Interviewer: A largely helical surface mixes greasy side chains with polar and charged ones, so a binder has to cover the former without stranding the latter. Here that surface belongs to a plasmid stabilization protein from Bacteroidota, and the binder is a nanobody.

The target is: MEITVLWSDSAISDLQDIHDYYLAKASLKVANKIVTYIVDKSLLLSKNPRIGQTETLLKHKKEEIRYLVEGNYKIVYVIEGQIVFIATIFDCRQDPNKLAKKKI

The starting nanobody is: EVQLVESGGGVVQPGGSLRLSCAASGFTFEFAIMSWVRQAPGKGPEWVSSIFIGGGSTYYADSVKGRFTISRDNSKNTLYLQMNSLRPEDTALYYCAREVFADDGDYDKSSQGTLVTVSS

Predicted starting complex, target first:
């Protein structure tokens, strides 16, 4: 039984926002690389969904919520059976309360 | 092992059209930003176009905007480049790539490319 990694619309929008930021701030090459690194990191979850740390800001929720870190970003994901759902890509430089208020 | 196989090149007259294909395997195609790069004889690689994950946003070099269209079919793991209104300066060996490079020397060459020749 293989672990399926799925991406929420919110998480894809977060990747687009990150790409737009680095395209404007640096270059297309940098923007492409950063997004690619985030996605490649998340694909590790298909082999072991529990390699990420528990997200303590969301520990009160029923779901098993964890994160991986790539650069300045948390890859926040939910484990539900054989599915890993990438819920959001959060910029660690932001106010952490924004993550706590997100609806997963 | 990543494999990228380009096809669809050929010889056309100025103003003509060609459609390039890139068949991909060995990675999760739908989760990759894909690019077309070209290299004219005696010159370094030139970025042509990129397409975002899932086929949303597309990006083009100024030299090809309005003439070239990048697209992807994730169900077939295939990347496309529709080239219209071709000019002699579009003559080059065209490659697809998983990652865009805009700087010399960072290009991940994993394919042979397909030759496009535009001449009268």
């Amino acid at each position: 039984m293989e672990i399926t990694v799925l991406w929420s619309d919110s998480a894809i929008s977060d990747l687009q926002d990150i790409h737009d930021y680095y395209l404007a701030k640096a270059s297309l090459k940098v923007a492409n690389k950063i997004v690619t690194y985030i996605v490649d990191k998340s694909l590790l979850l298909s082999k072991n969904p529990r390699i990420g740390q528990t997200e303590t800001l969301l520990k009160h929720k029923k779901e098993e919520i964890r994160y991986l870190v790539e650069g300045n970003y948390k890859i926040v994901y939910v484990i539900e059976g054989q599915i890993v759902f990438i819920a959001t890509i959060f910029d660690c430089r932001q106010d952490p309360n924004k993550l706590a208020k997100k609806k997963i | 092992e990543v494999q990228l196989v380009e096809s669809g090149g050929g010889v056309v007259q100025p103003g003509g059209s060609l459609r390039l294909s890139c068949a991909a395997s060995g990675f999760t195609f739908e989760f990759a930003i894909m690019s077309w790069v070209r290299q004219a004889p005696g010159k370094g690689p030139e970025w042509v176009s990129s397409i975002f994950i899932g086929g949303g946003s597309t990006y083009y070099a100024d030299s090809v905007k309005g003439r070239f269209t990048i697209s992807r079919d994730n169900s077939k793991n295939t990347l496309y480049l529709q080239m219209n209104s071709l000019r002699p300066e579009d003559t080059a060996l065209y490659y697809c790539a998983r990652e865009v490079f805009a700087d010399d020397g960072d290009y991940d060459k994993s394919s042979q490319g397909t030759l496009v020749t535009v001449s009268s």

How are designs compared?

Designer: Each is set against the template, the best design so far. Every structure and binding effect comes from computational prediction, with nothing measured. Numbering is sequential along each chain and follows no antibody scheme.

Interviewer: What does the nanobody replacement Y59N do?

Designer: Y59 hydrogen-bonds to target Q16 and H19 and rests against H19, L23 and L28. The design is predicted to bind far more weakly, with no reliable placement on the target. Asparagine probably lacks the reach and surface of the ring.

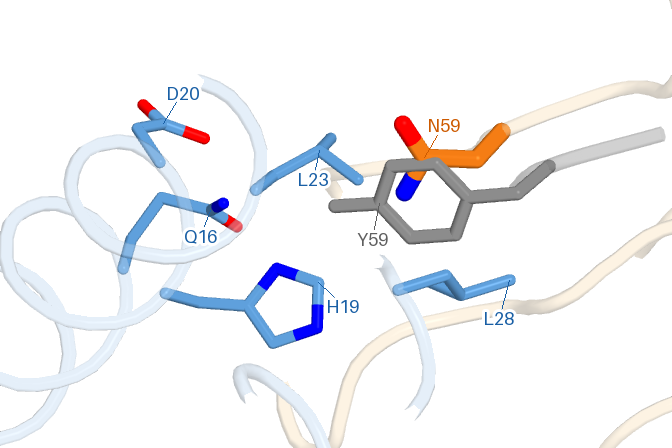
Y59N near target Q16, H19, L23 and L28, with the old side chain gray, the new one orange and target residues blue. In every panel, a dashed line is a polar contact in that particular model; the text goes by what most predictions agree on, which may be fewer bonds.

Interviewer: And F52V?

Designer: F52 sits among target L15, Q16, H19 and V35. Predicted binding is far weaker, and the pose is uncertain. Valine is hydrophobic too, but likely too short to fill that space.

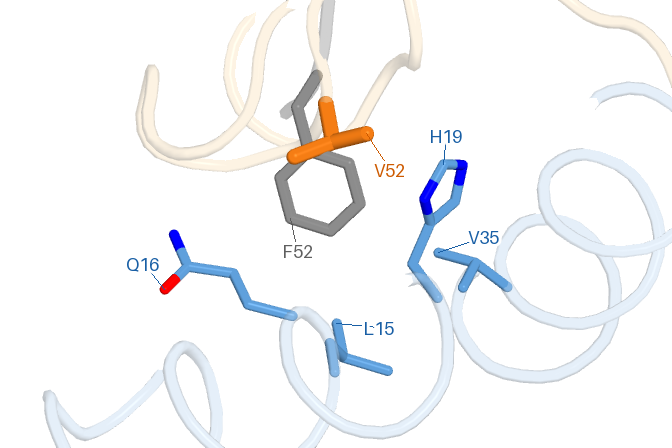
F52V beside target L15, Q16, H19 and V35.

Interviewer: What about F31L?

Designer: F31 contacts target W7, V39 and L43. This design is predicted to bind more tightly and becomes the template. Leucine keeps W7 and V39 but loses L43, and binder E99 loses target T36. Those losses don't explain the gain.

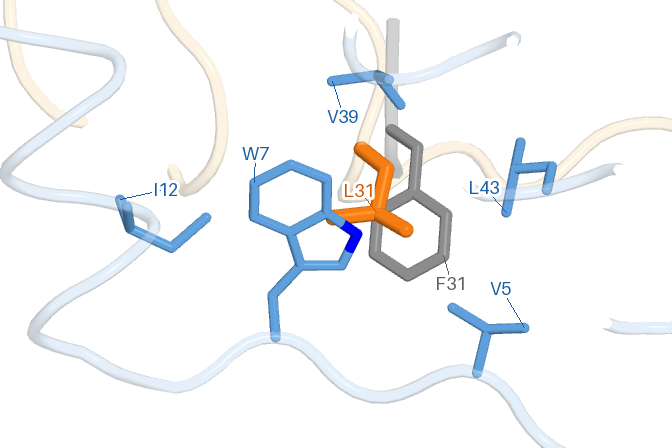
F31L near target W7, V39 and L43.

Interviewer: How does F52Y fare?

Designer: The phenylalanine lies against target L15, Q16, H19 and V35. With tyrosine, the nanobody is predicted to bind much more weakly. The hydroxyl bonds to the backbone of L15 and Q16, but binder S57 and Y59 lose their hydrogen bonds to Q16. Accommodating it may disturb these neighbors.

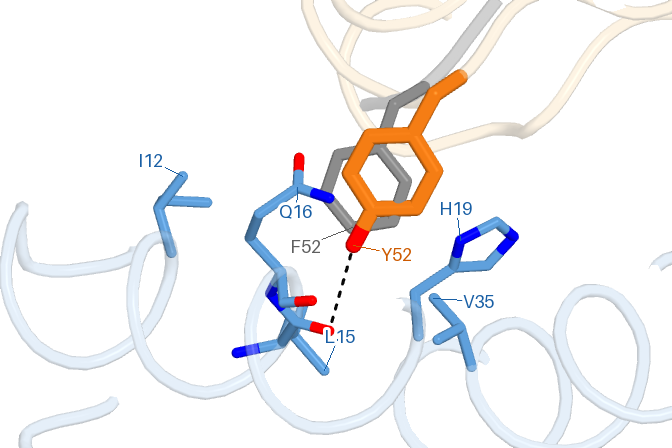
F52Y among target L15, Q16, H19 and V35.

Interviewer: What happens with F101A?

Designer: F101 only grazes target K33 and Y37. Predicted binding is tighter, so the replacement is carried forward. Alanine settles against target T36 and Y37, and its backbone hydrogen-bonds to Y37. Removing a poorly engaged ring probably lets the loop approach.

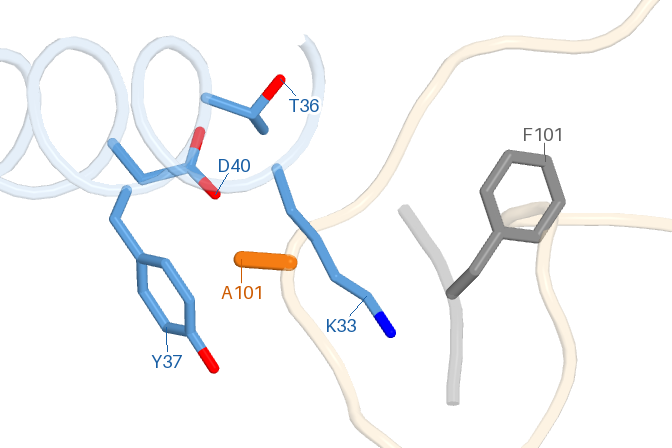
F101A near target K33, T36 and Y37, with the old binder laid onto the new pose.

Interviewer: And G54F together with E99T?

Designer: G54 has no lasting contact, while E99 touches target N32. The pair is predicted to bind more tightly and joins the template. F54 covers target W7 and I12, and T99 keeps N32. Target K33 gains hydrogen bonds to the backbone of binder A102 and G105 and a salt bridge to D106, though binder A101 loses its bond to target Y37. Either hydrophobic cover or loop rearrangement could be responsible.

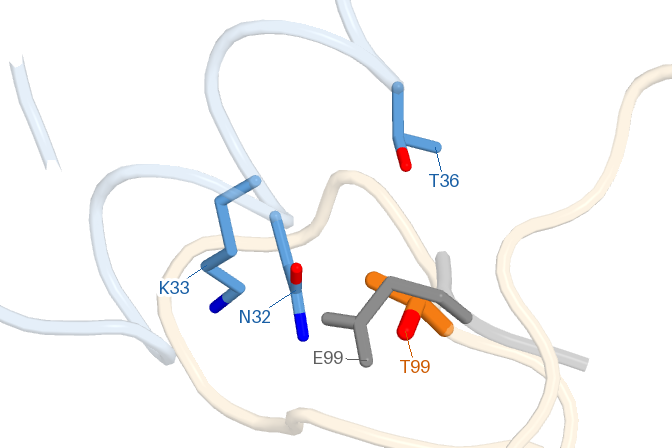
E99T beside target N32, K33 and T36.

Interviewer: What does F54H change?

Designer: F54 leans on target W7 and I12. Predicted binding is about the same, so the template stands. Histidine keeps only I12, which binder I53 now also touches. The W7 contact here seems dispensable.

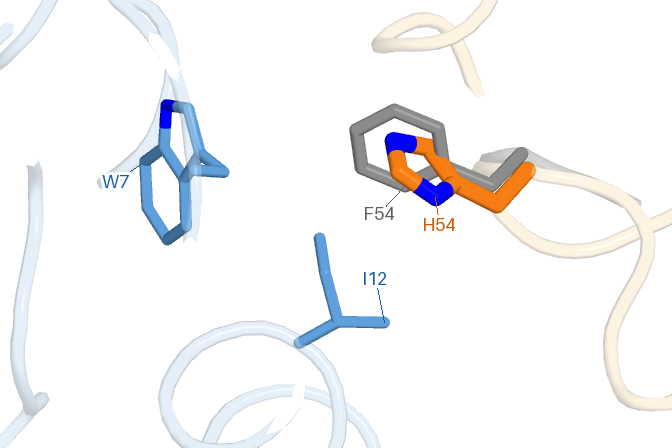
F54H beside target W7 and I12.

Interviewer: What about L31N with T99L?

Designer: L31 meets target W7 and V39, and T99 meets N32. The design is predicted to bind far more weakly. N31 merely skims target V39 and L43. L99 contacts target N32 and K33, but K33 loses its bonds to the binder backbone, and binder D106 stops resting against target K29. Polarity in a greasy patch, crowding of the loop, or both may be to blame.

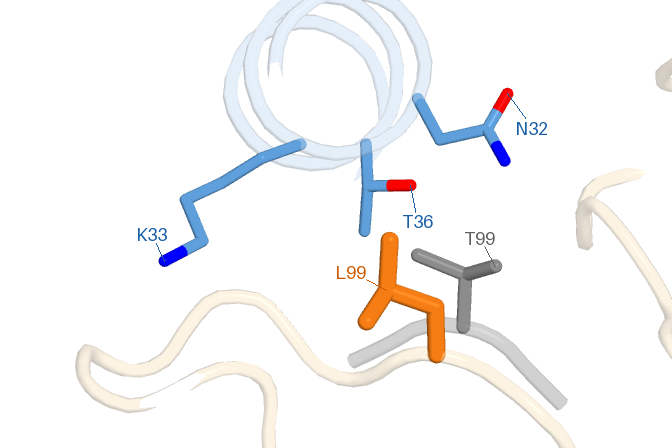
T99L near target N32, K33 and T36.

Interviewer: And G105D?

Designer: G105 hydrogen-bonds to target K33 through its backbone. Predicted binding is essentially unchanged, and glycine stays. Aspartate makes the same bond, which needs no particular side chain.

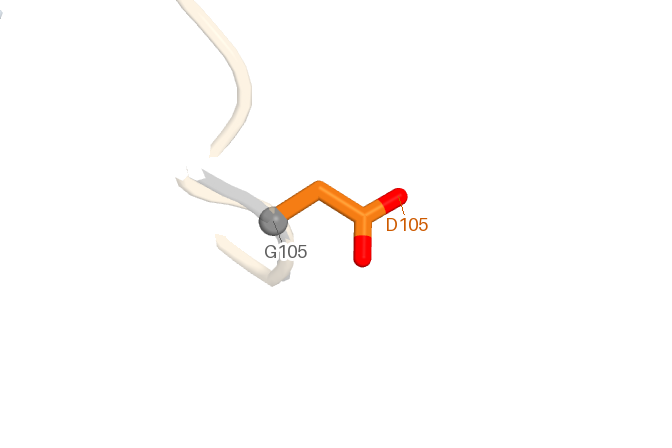
G105D, with no target residue close enough to draw.

Interviewer: How do S50L and Y59N fare together?

Designer: S50 brushes target L28 and N32, while Y59 bonds to H19 and lies along H19, L23 and L28. This design is predicted to bind much more weakly. L50 reaches L28, but N59 only grazes L23. Binder S57 gains a backbone bond to target Q16, and binder G105 loses its bond to K33. Leucine apparently cannot compensate for the missing tyrosine.

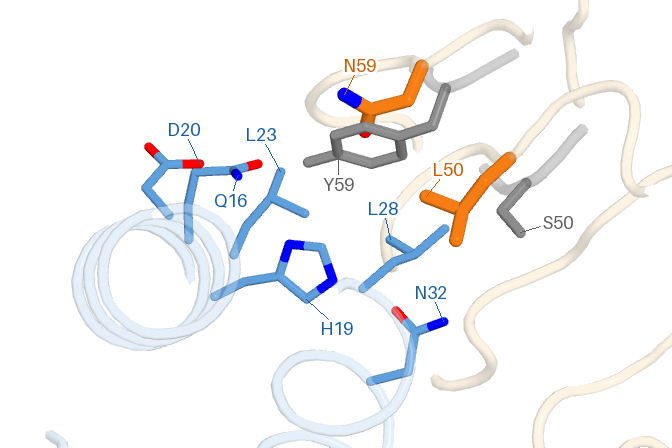
S50L and Y59N near target H19, L23, L28 and N32.

Interviewer: What about S57G with Y59L?

Designer: S57 hydrogen-bonds to target Q16, and Y59 spans H19, L23 and L28. The pair is predicted to bind more weakly. G57 bonds to Q16 through its backbone, but L59 retains only L23. Hydrophobicity alone seems insufficient at 59, although glycine may share the cost.

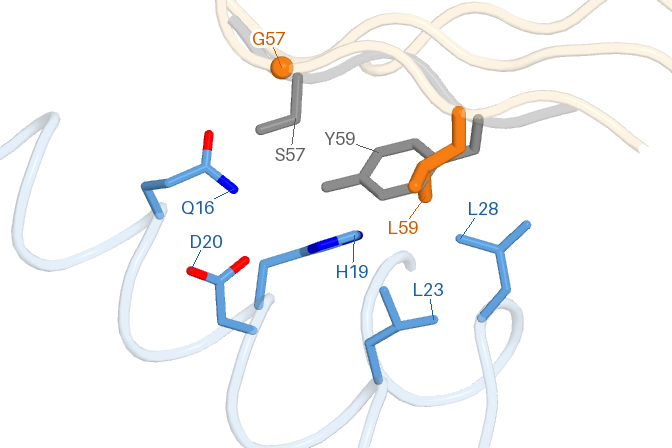
S57G and Y59L near target Q16, H19, L23 and L28.

Interviewer: What does A101S do?

Designer: A101 nestles against target T36 and Y37. Predicted binding holds level, so alanine remains. Serine keeps both contacts and hydrogen-bonds to target D40, while binder T99 and V100 also gain contacts. The cost of taking polar groups out of water may cancel the benefit.

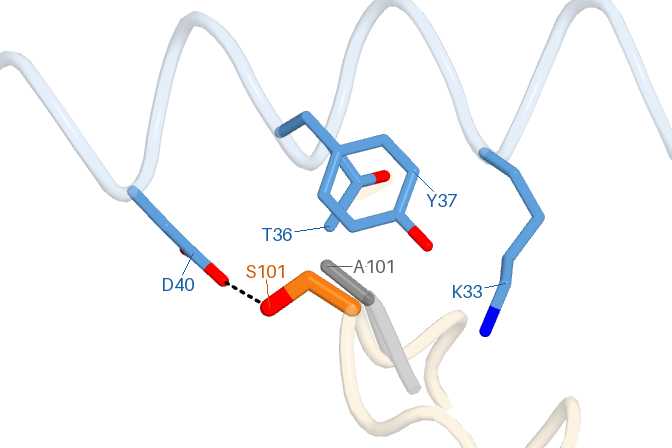
A101S beside target T36, Y37 and D40.

Interviewer: And G105A?

Designer: The glycine backbone bonds to target K33. The design is predicted to bind about as tightly as the template, which stays. The bond survives and binder T99 now touches K33. Like aspartate, the added methyl probably has little to engage.

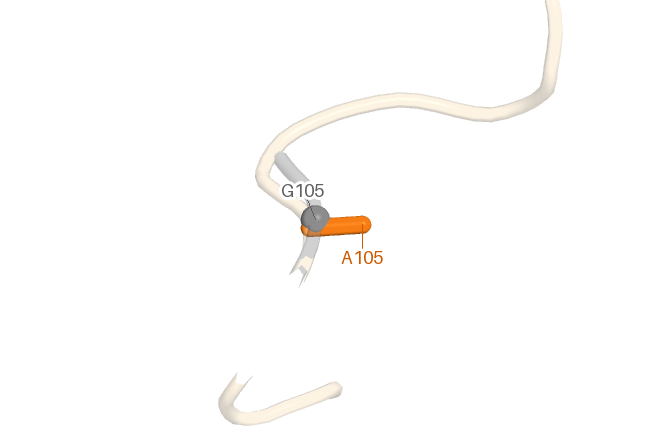
G105A, with no target residue within drawing range.

Interviewer: How about I53L?

Designer: I53 is at the edge of contact with target L15. Predicted binding is much the same, and isoleucine is retained. Leucine meets L15 more fully, apparently too small a difference to matter.

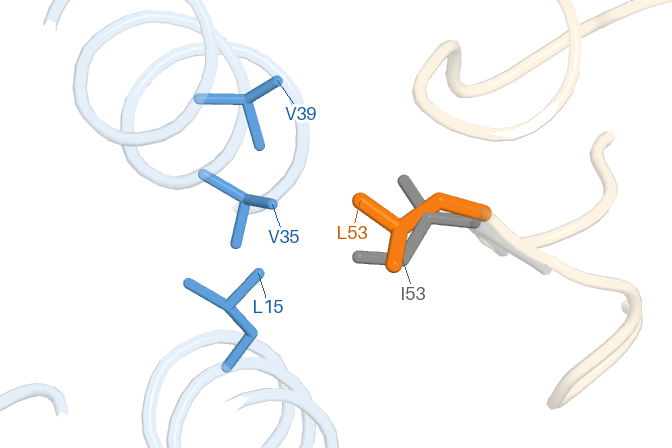
I53L near target L15, V35 and V39.

Interviewer: What if G105A comes with D106Q?

Designer: G105 bonds to target K33, and D106 lies against K29 and forms salt bridges with both lysines. Predicted binding is comparable, leaving the template in place. A105 keeps the backbone bond, and Q106 touches K29 without either bridge. Those charge pairs may add little, as is common where water competes.

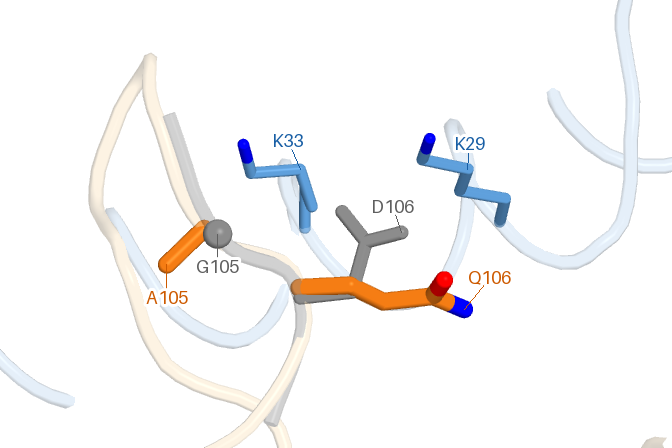
G105A and D106Q near target K29 and K33.

Interviewer: And L31Y with V100T?

Designer: L31 contacts target W7 and V39, while V100 hardly reaches K33 and T36. The design is predicted to bind more weakly. Y31 keeps leucine's partners, and binder T100 and T99 engage K33, through a backbone bond and packing respectively. However, binder A101 loses T36 and binder D106 loses its bridge to K33. A ring at 31 may fit less well, consistent with F31L, but the two replacements aren't separated.

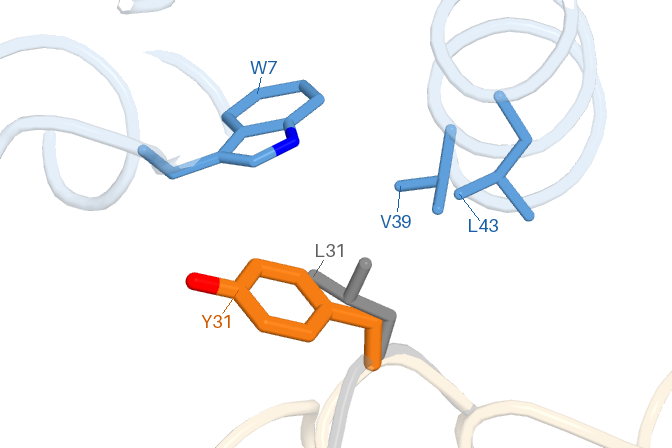
L31Y near target W7, V39 and L43.

Interviewer: Which design ranks highest overall?

Designer: The one carrying F31L, G54F, E99T and F101A. It is predicted to bind far more tightly than the start, with a confidently modelled interface.

Its sequence is: EVQLVESGGGVVQPGGSLRLSCAASGFTFELAIMSWVRQAPGKGPEWVSSIFIFGGSTYYADSVKGRFTISRDNSKNTLYLQMNSLRPEDTALYYCARTVAADDGDYDKSSQGTLVTVSS

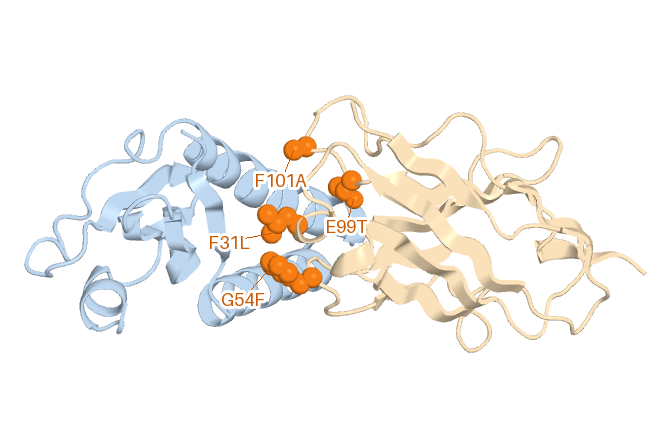
The whole final complex, with the target pale blue, the binder pale orange and side chains that differ from the start as orange spheres.

Interviewer: What does this target want from a binder?

Designer: The predictions favor two aromatic anchors: binder F52 among target L15, Q16, H19 and V35, and binder Y59 bonding to H19 while covering L23 and L28. They prefer leucine at binder 31, against target W7 and V39, and a small residue at 101, against T36 and Y37. Binder F54 and T99 are favored as a pair, with the loop backbone holding target K33. Binder positions 53, 54, 105 and 106 tolerate the alternatives tried in that setting.

They argue against shrinking either anchor, adding a hydroxyl at 52, keeping a ring at 101, or combining a polar 31 with a bulkier hydrophobic 99. Here, fit appears to matter more than extra hydrogen bonds or salt bridges.